# Substitutions in a minibinder against a Lactobacillales N-acetyltransferase domain

The binder covers a mixed surface on an N-acetyltransferase domain-containing protein from Lactobacillales, where helices adjoin strands bearing both charged and nonpolar side chains. All structures and effects come from computational prediction, and none is measured.

Target sequence: MKLQRQKIETKEEVEELYHVIQRIWPEVFTPIIGAEQVAYMLRTYQSPENIFSEISNGANYFLLKAEGEPIGYTAYEVQEEVIYLSKIYLQDSVRGKGYSSEVFDWYEEVARKNHKKRLRLRVNQENKRAIEVYIHRQFVNKGVLISPIGEGFEMTDYVFEKEISEK

Starting binder, 80 residues: SRRRERRLKRYQDEVHDILKAKGLQPPPLYYLHELVFYAVRGVDAGKSDEEIFDFLHEELNISREKFEQLLEVVKEVMRQ

A model of the two together, with the target as the first chain:
Amino acid sequence: MKLQRQKIETKEEVEELYHVIQRIWPEVFTPIIGAEQVAYMLRTYQSPENIFSEISNGANYFLLKAEGEPIGYTAYEVQEEVIYLSKIYLQDSVRGKGYSSEVFDWYEEVARKNHKKRLRLRVNQENKRAIEVYIHRQFVNKGVLISPIGEGFEMTDYVFEKEISEK
Amino acid sequence: SRRRERRLKRYQDEVHDILKAKGLQPPPLYYLHELVFYAVRGVDAGKSDEEIFDFLHEELNISREKFEQLLEVVKEVMRQ
């Protein structure tokens, strides 16, 4: 099944994205970090105002759709040495259908187009399903980062990288 | 501690506001907060600017240009 990517550019599109974020992100993270931290991070780091500000400053956000229905979202940044995959989230009901592989295949193309040799991402140490996906896609665990994010909250993440071969 | 948490929050907010006021594009908010956290930790530990850069570049992939802009502001905020 082919995945459609809709680039998010306007305030109206950010609002559409935000409704999808509110549905999907708590599904992944409430079991890991609890509802209070989820609410904090949604109102700070994934608020419509913040996302629009990031887009206005060059961030690349996409709504992911299958057969016209929103099923996830993704975002990336072009950094000096890597493509940084800042968001990769699919709703639970579509997992196991090859959509994550389509996203990673596309990111390898993004890396080549931008002349970057590596993809980099972070994943919460307790997000075991996502870790399995990254390992299957041949990402390598590079270590751990602890990110204090305010109000006494923190994220503890593995840093994963994948080298992208030249075609 | 709550005291250290409040200090970090203030630094994160002030660095963000100063970068905007200078017409510099702040990094994405989560990334900025991480950069400030580790930069402040390095300064508090007496690390040299180059030691701080090496860590932030390796772990958070900051460019030298963006690092120099960031560290100048971080140090100014910490002096206040």

Each candidate is made from the template, the best design so far, and compared with it.

## The second helix and the preceding loop

The first candidate, F37Y, alters a residue of the binder's second helix that rests against target Pro148. Modelling suggests essentially unchanged binding, and the template stays. Tyrosine keeps the proline contact, and its hydroxyl finds no evident partner.

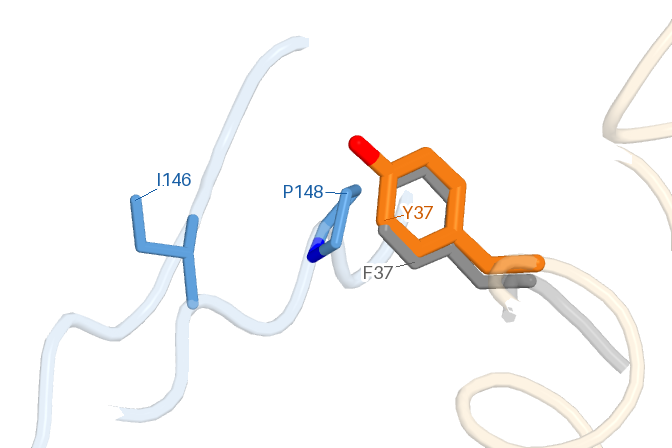
F37Y beside target Ile146 and Pro148, with the old side chain in gray, the new one in orange and target residues in blue. The close-ups each come from a single predicted structure, whose polar contacts are dashed; the description keeps to bonds found in a majority of the models.

Q25R replaces a loop glutamine that only grazes target Asn57. The variant is predicted to engage the target more strongly and becomes the template. Arginine lies against Asn57, and the backbone of binder Leu29 gains a hydrogen bond to target Glu54. The longer side chain probably helps seat the loop on this polar helix.

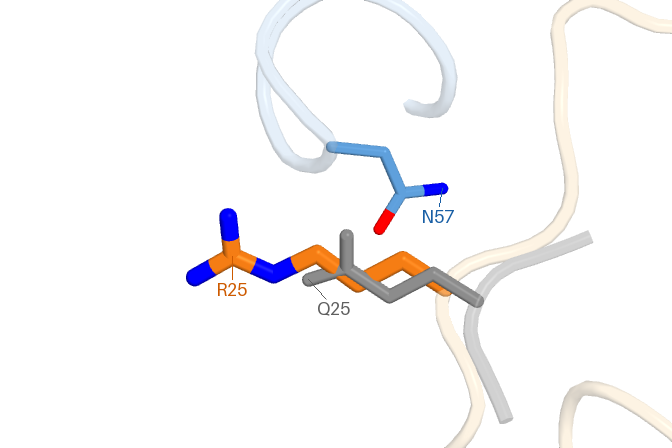
Q25R beside target Asn57.

E34Q removes the charge from a second-helix glutamate that forms a salt bridge with target Arg122 and a hydrogen bond with target Ser147. The computed effect on binding is unfavorable, and Glu34 is retained. Glutamine hydrogen-bonds to both partners but cannot form the salt bridge, which suggests that the charge itself matters.

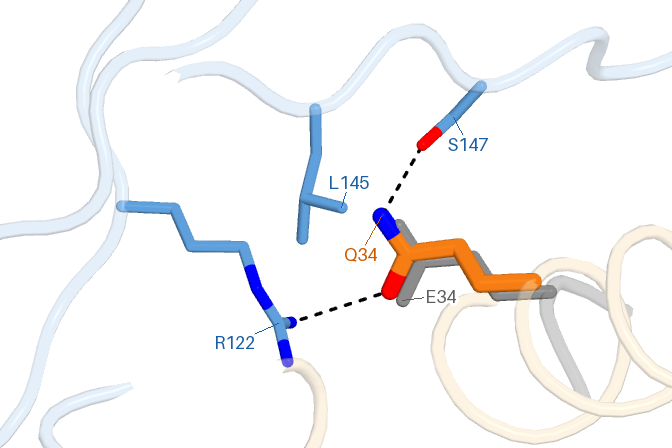
E34Q with target Arg122, Leu145 and Ser147.

F37Y is tested on the Arg25 template, where Phe37 still meets target Pro148. Its predicted affinity comes out about even, and it is not adopted. Either ring appears to cover the proline adequately.

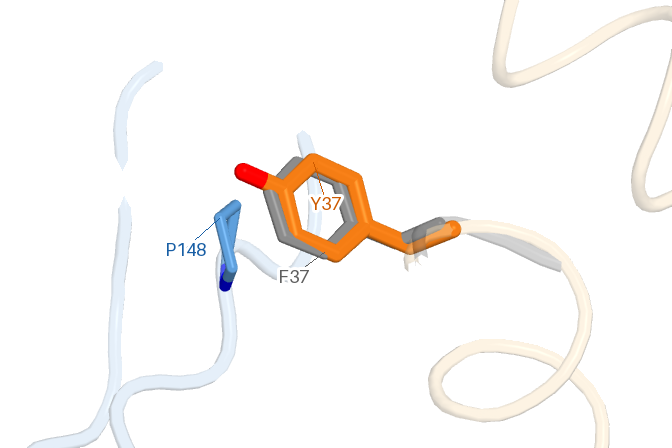
F37Y beside target Pro148.

L29Q changes a loop leucine that contacts target Thr44, Tyr45 and Asn50 and bonds to Glu54 through its backbone. The prediction points to far poorer binding, so the template stands. The variant has no reliable placement on the target. A long polar side chain may be hard to accommodate here, but there are no dependable contacts to confirm this.

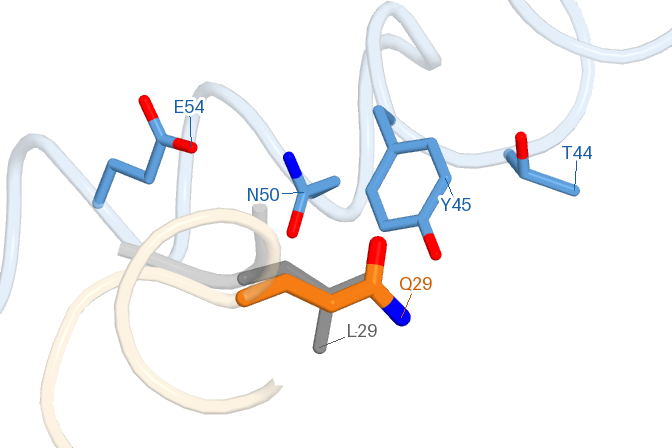
L29Q with target Thr44, Tyr45, Asn50 and Glu54.

## The first two helices and their connecting loop

Q12I and H33I are introduced together. Gln12, in the binder's first helix, brushes target Pro148, while His33, in the second, packs against and hydrogen-bonds to target Tyr45. The variant is expected to engage the target much less strongly and is set aside. Its position on the target is uncertain. Isoleucine cannot supply the histidine's hydrogen bond, but neither substitution can be singled out.

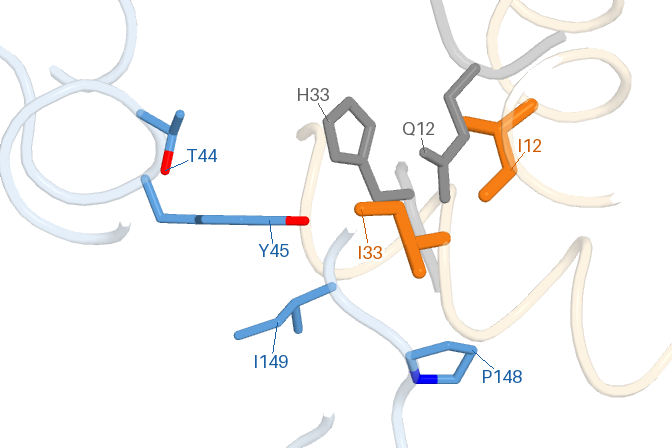
Q12I and H33I with target Thr44, Tyr45, Pro148 and Ile149.

R25F places an aromatic ring where the loop arginine meets target Asn57. The modelled effect is unfavorable, and Arg25 stays. Phenylalanine makes no lasting contact, and the binder shifts: its His33 gains packing on target Pro148 through Gly150, but its Leu29 loses the bond to target Glu54. This polar edge seems to suit a flexible, charged side chain better.

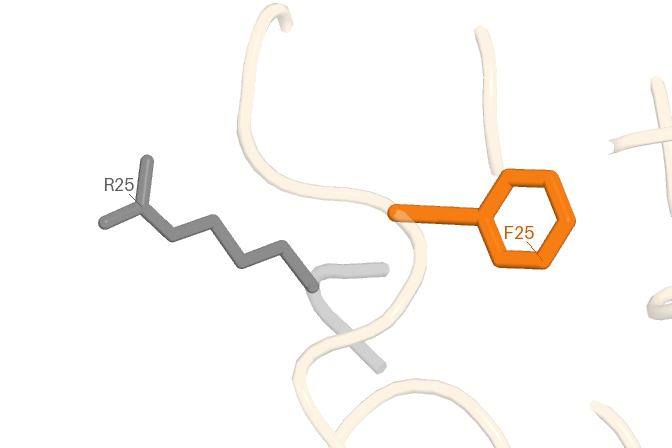
R25F, with the old binder laid onto the new pose and no target residue close enough to be drawn.

E5L replaces a first-helix glutamate in marginal contact with target Glu151 and Gly152. Predicted affinity falls behind that of the template, which is kept. Leucine only skims Gly152. Elsewhere, binder Tyr30 gains target Met155 while the loop's backbone bond to target Glu54 disappears. The local contacts do not explain the decline.

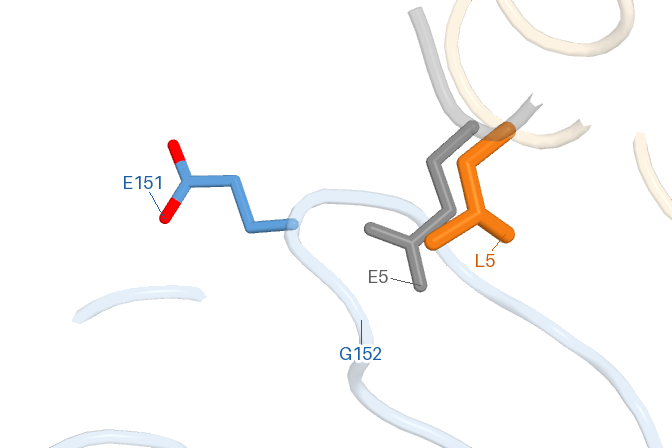
E5L near target Glu151 and Gly152.

P28A alters a loop proline lying against target Glu54 and Glu77. Modelling suggests poorer binding, and Pro28 remains. Alanine hardly reaches Glu54, and the binder moves, gaining some contacts but losing hydrogen bonds to target Glu54, Gln79 and Arg120. Proline likely supplies both packing surface and a backbone restraint that positions the loop.

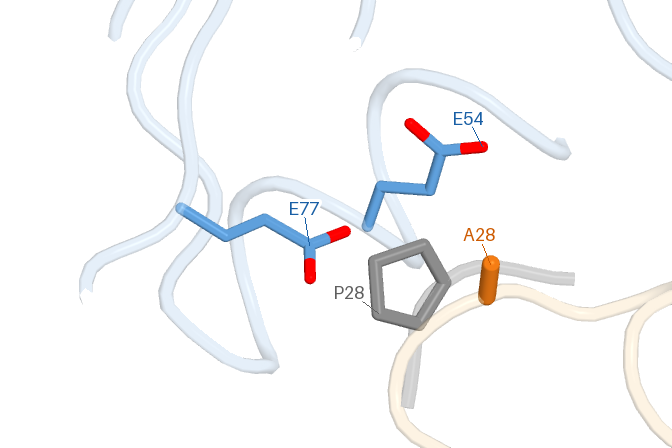
P28A with target Glu54 and Glu77.

L29A and H33F change two binder residues that share target Tyr45, with Leu29 also contacting target Thr44, Asn50 and Glu54. The variant is predicted to bind far more weakly and is dropped. No trustworthy arrangement of the complex emerges. The larger ring at position 33 or its lack of hydrogen bonding could be responsible, but the alanine's share is unknown.

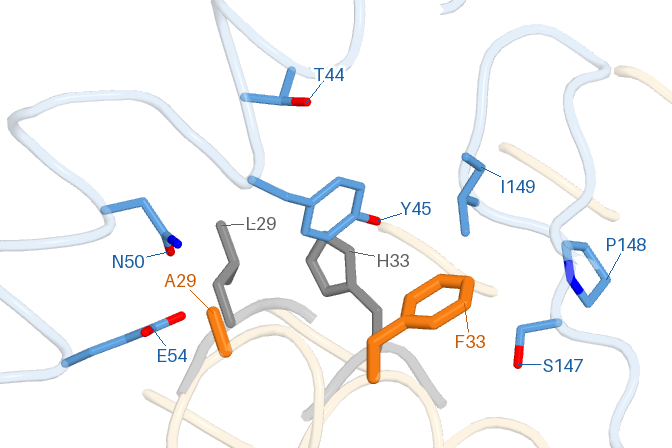
L29A and H33F with target Thr44, Tyr45, Asn50, Glu54 and Ser147 through Ile149.

Y31F removes the hydroxyl from a loop tyrosine that lightly touches target Glu77 and Gln79. The computed effect is about neutral, leaving the template in place. Phenylalanine remains at the fringe near Gln79, so the hydroxyl appears to add little in this pose, although contacts with target Glu54 and Glu80 lapse elsewhere.

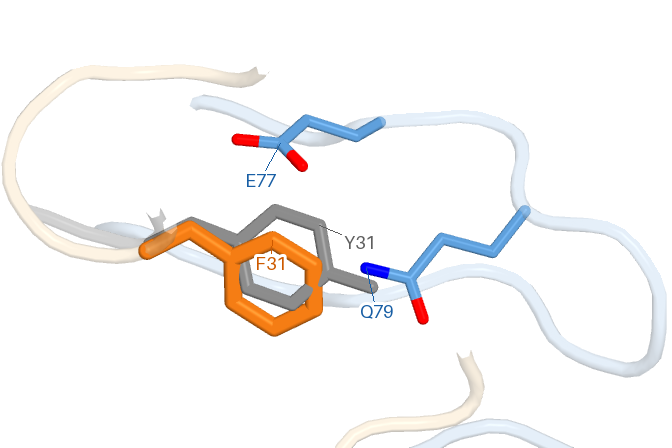
Y31F near target Glu77 and Gln79.

## Helix contacts along the target's strands

E59W and L60F enlarge neighboring residues in the binder's third helix. Glu59 bonds to target Arg120 through its backbone, and Leu60 makes only glancing contact with target Gln79, Arg120, Arg122 and Leu145. Predicted affinity comes out far ahead, and both substitutions enter the template.

Trp59 keeps the backbone bond and spreads over target Lys142, Gly143, Leu145 and Val159, while Phe60 settles against Leu145. Binder Glu58 also gains a salt bridge with target Lys142. The rings plausibly bury nonpolar strand surface that was poorly covered, though their separate contributions are unresolved.

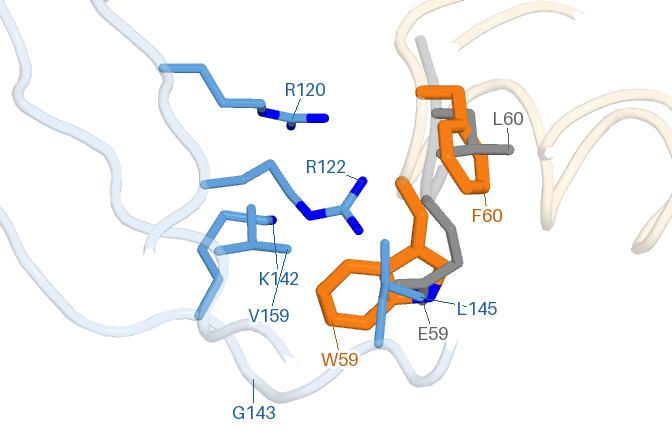
E59W and L60F with target Arg120, Arg122, Lys142, Gly143, Leu145 and Val159.

F37Y is applied to this template, with the second-helix ring still on target Pro148. Modelling again suggests little change in binding, and Phe37 is kept. Tyrosine makes the same contact, consistent with a site indifferent to the hydroxyl.

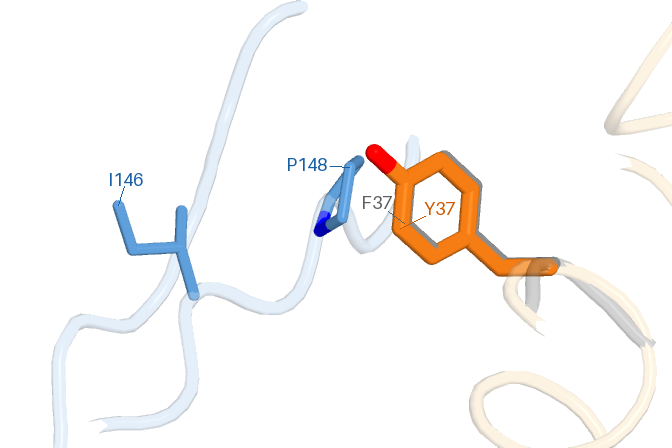
F37Y with target Ile146 and Pro148.

## The loop and the polar rim

L29G deletes the loop side chain that contacts target Tyr45 and Asn50. The variant is predicted to engage the target more strongly and becomes the template. Gly29 preserves the backbone bond to target Glu54 as the binder shifts. Binder Tyr30 leaves target Tyr45 and Ile149 to hydrogen-bond with Gln79 and lie against Tyr84. Binder Pro28 reaches target Asn57, and His33 gives up its bond to Tyr45. Glycine's small size and backbone freedom probably permit a fit that is unavailable to leucine or glutamine.

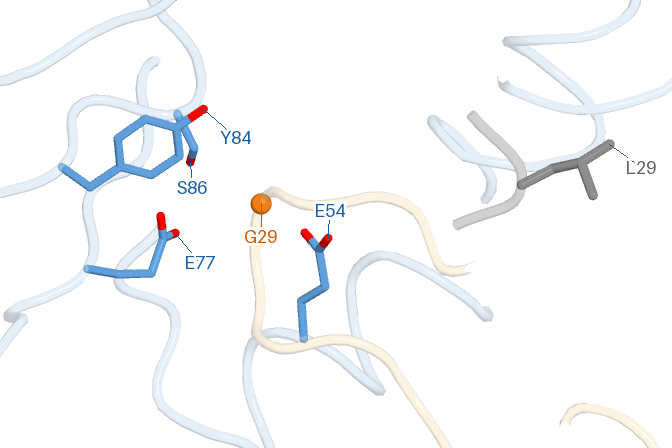
L29G with target Glu54, Glu77, Tyr84 and Ser86, the old binder laid onto the new pose.

Y30L and Y31L replace adjacent loop tyrosines. Tyr30 contacts target Gln79 and Tyr84, and Tyr31 now lies against target Met41, Tyr45, Ile149 and Met155. The predicted effect is unfavorable, so both tyrosines stay. Leu30 keeps Tyr84 but cannot hydrogen-bond to Gln79, and Leu31 loses the methionines. Either loss could account for the result.

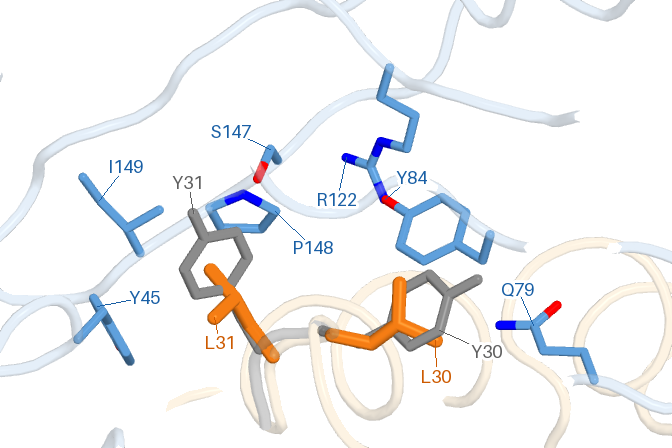
Y30L and Y31L with target Tyr45, Gln79, Tyr84, Arg122 and Ser147 through Ile149.

G29D and E34T alter the loop glycine bonded to target Glu54 and the second-helix glutamate paired with target Arg122 and Ser147. Expected affinity falls far behind, and the pair is discarded. Asp29 meets target Tyr45 but lacks the Glu54 bond. Thr34 touches Ser147 and bonds to the backbone of target Pro148, without the salt bridge. Binder Tyr31 also loses the methionines. A displaced loop and a lost charge pair may both contribute.

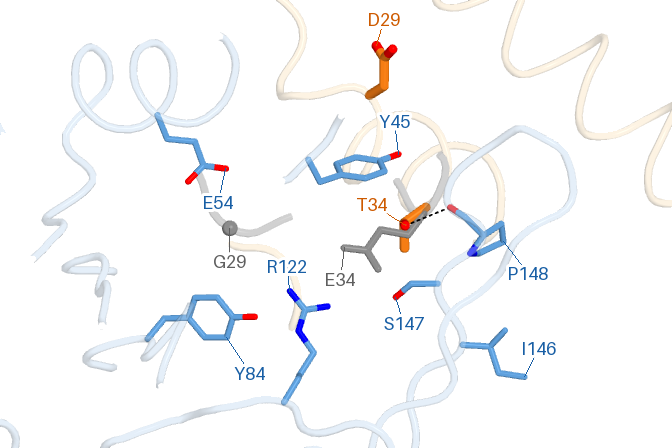
G29D and E34T with target Tyr45, Glu54, Tyr84, Arg122 and Ile146 through Pro148.

H57D replaces a third-helix histidine that hydrogen-bonds to target Glu80. Modelling suggests roughly unchanged binding, and the template is retained. Aspartate has no persistent partner, which implies that this bond contributes little.

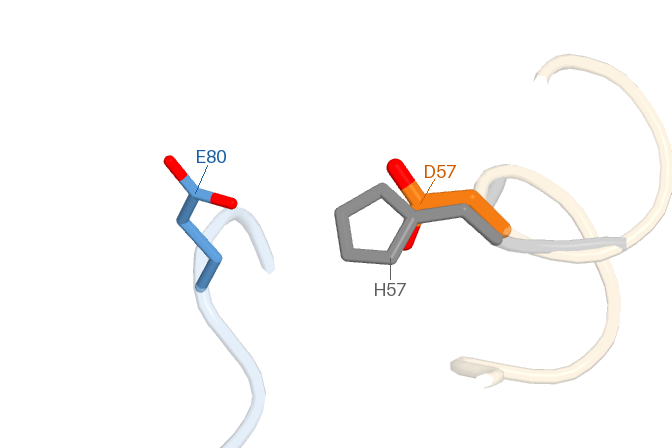
H57D near target Glu80.

## The best design

The best design carries Q25R, L29G, E59W and L60F. It is predicted to bind far better than the starting binder, and its interface is modelled with confidence.

Final sequence: SRRRERRLKRYQDEVHDILKAKGLRPPPGYYLHELVFYAVRGVDAGKSDEEIFDFLHEWFNISREKFEQLLEVVKEVMRQ

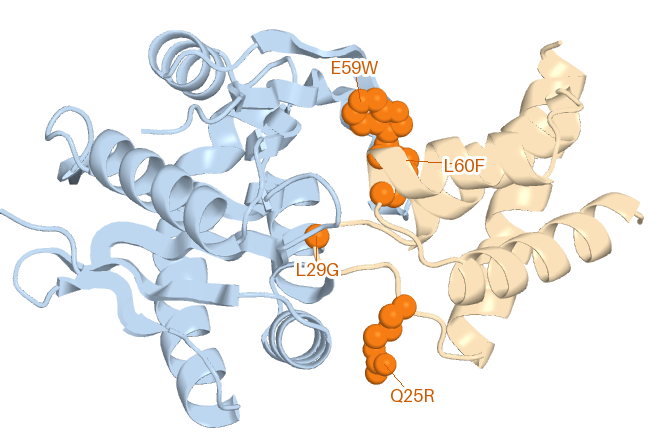
The whole final complex, with the target in pale blue, the binder in pale orange and side chains that differ from the start as orange spheres.

## What the target wants from a binder

On the target's strands, the predictions favor large aromatic side chains at binder positions 59 and 60, tested only as a pair. In the best design, Trp59 covers target Arg120 and Val159, and Phe60 covers Leu145. They also favor a negative charge at binder position 34, facing target Arg122. Position 37 accepts phenylalanine or tyrosine against target Pro148, and the histidine at 57 appears dispensable.

In the binder's loop, the predictions favor arginine at 25 near target Ser53 and Asn57, proline at 28, and glycine at 29 with its backbone bonded to target Glu54. The tyrosines at 30 and 31 are best kept, one for target Gln79 and Tyr84 and the other for the patch formed by Met41, Tyr45, Ile149 and Met155.

The predictions argue against leucine at 5, phenylalanine at 25, alanine at 28, glutamine at 29, neutralizing Glu34, and replacing both loop tyrosines with leucine. Nonpolar replacements of His33 and aspartate at 29 also warrant caution, although each was tested only alongside another substitution.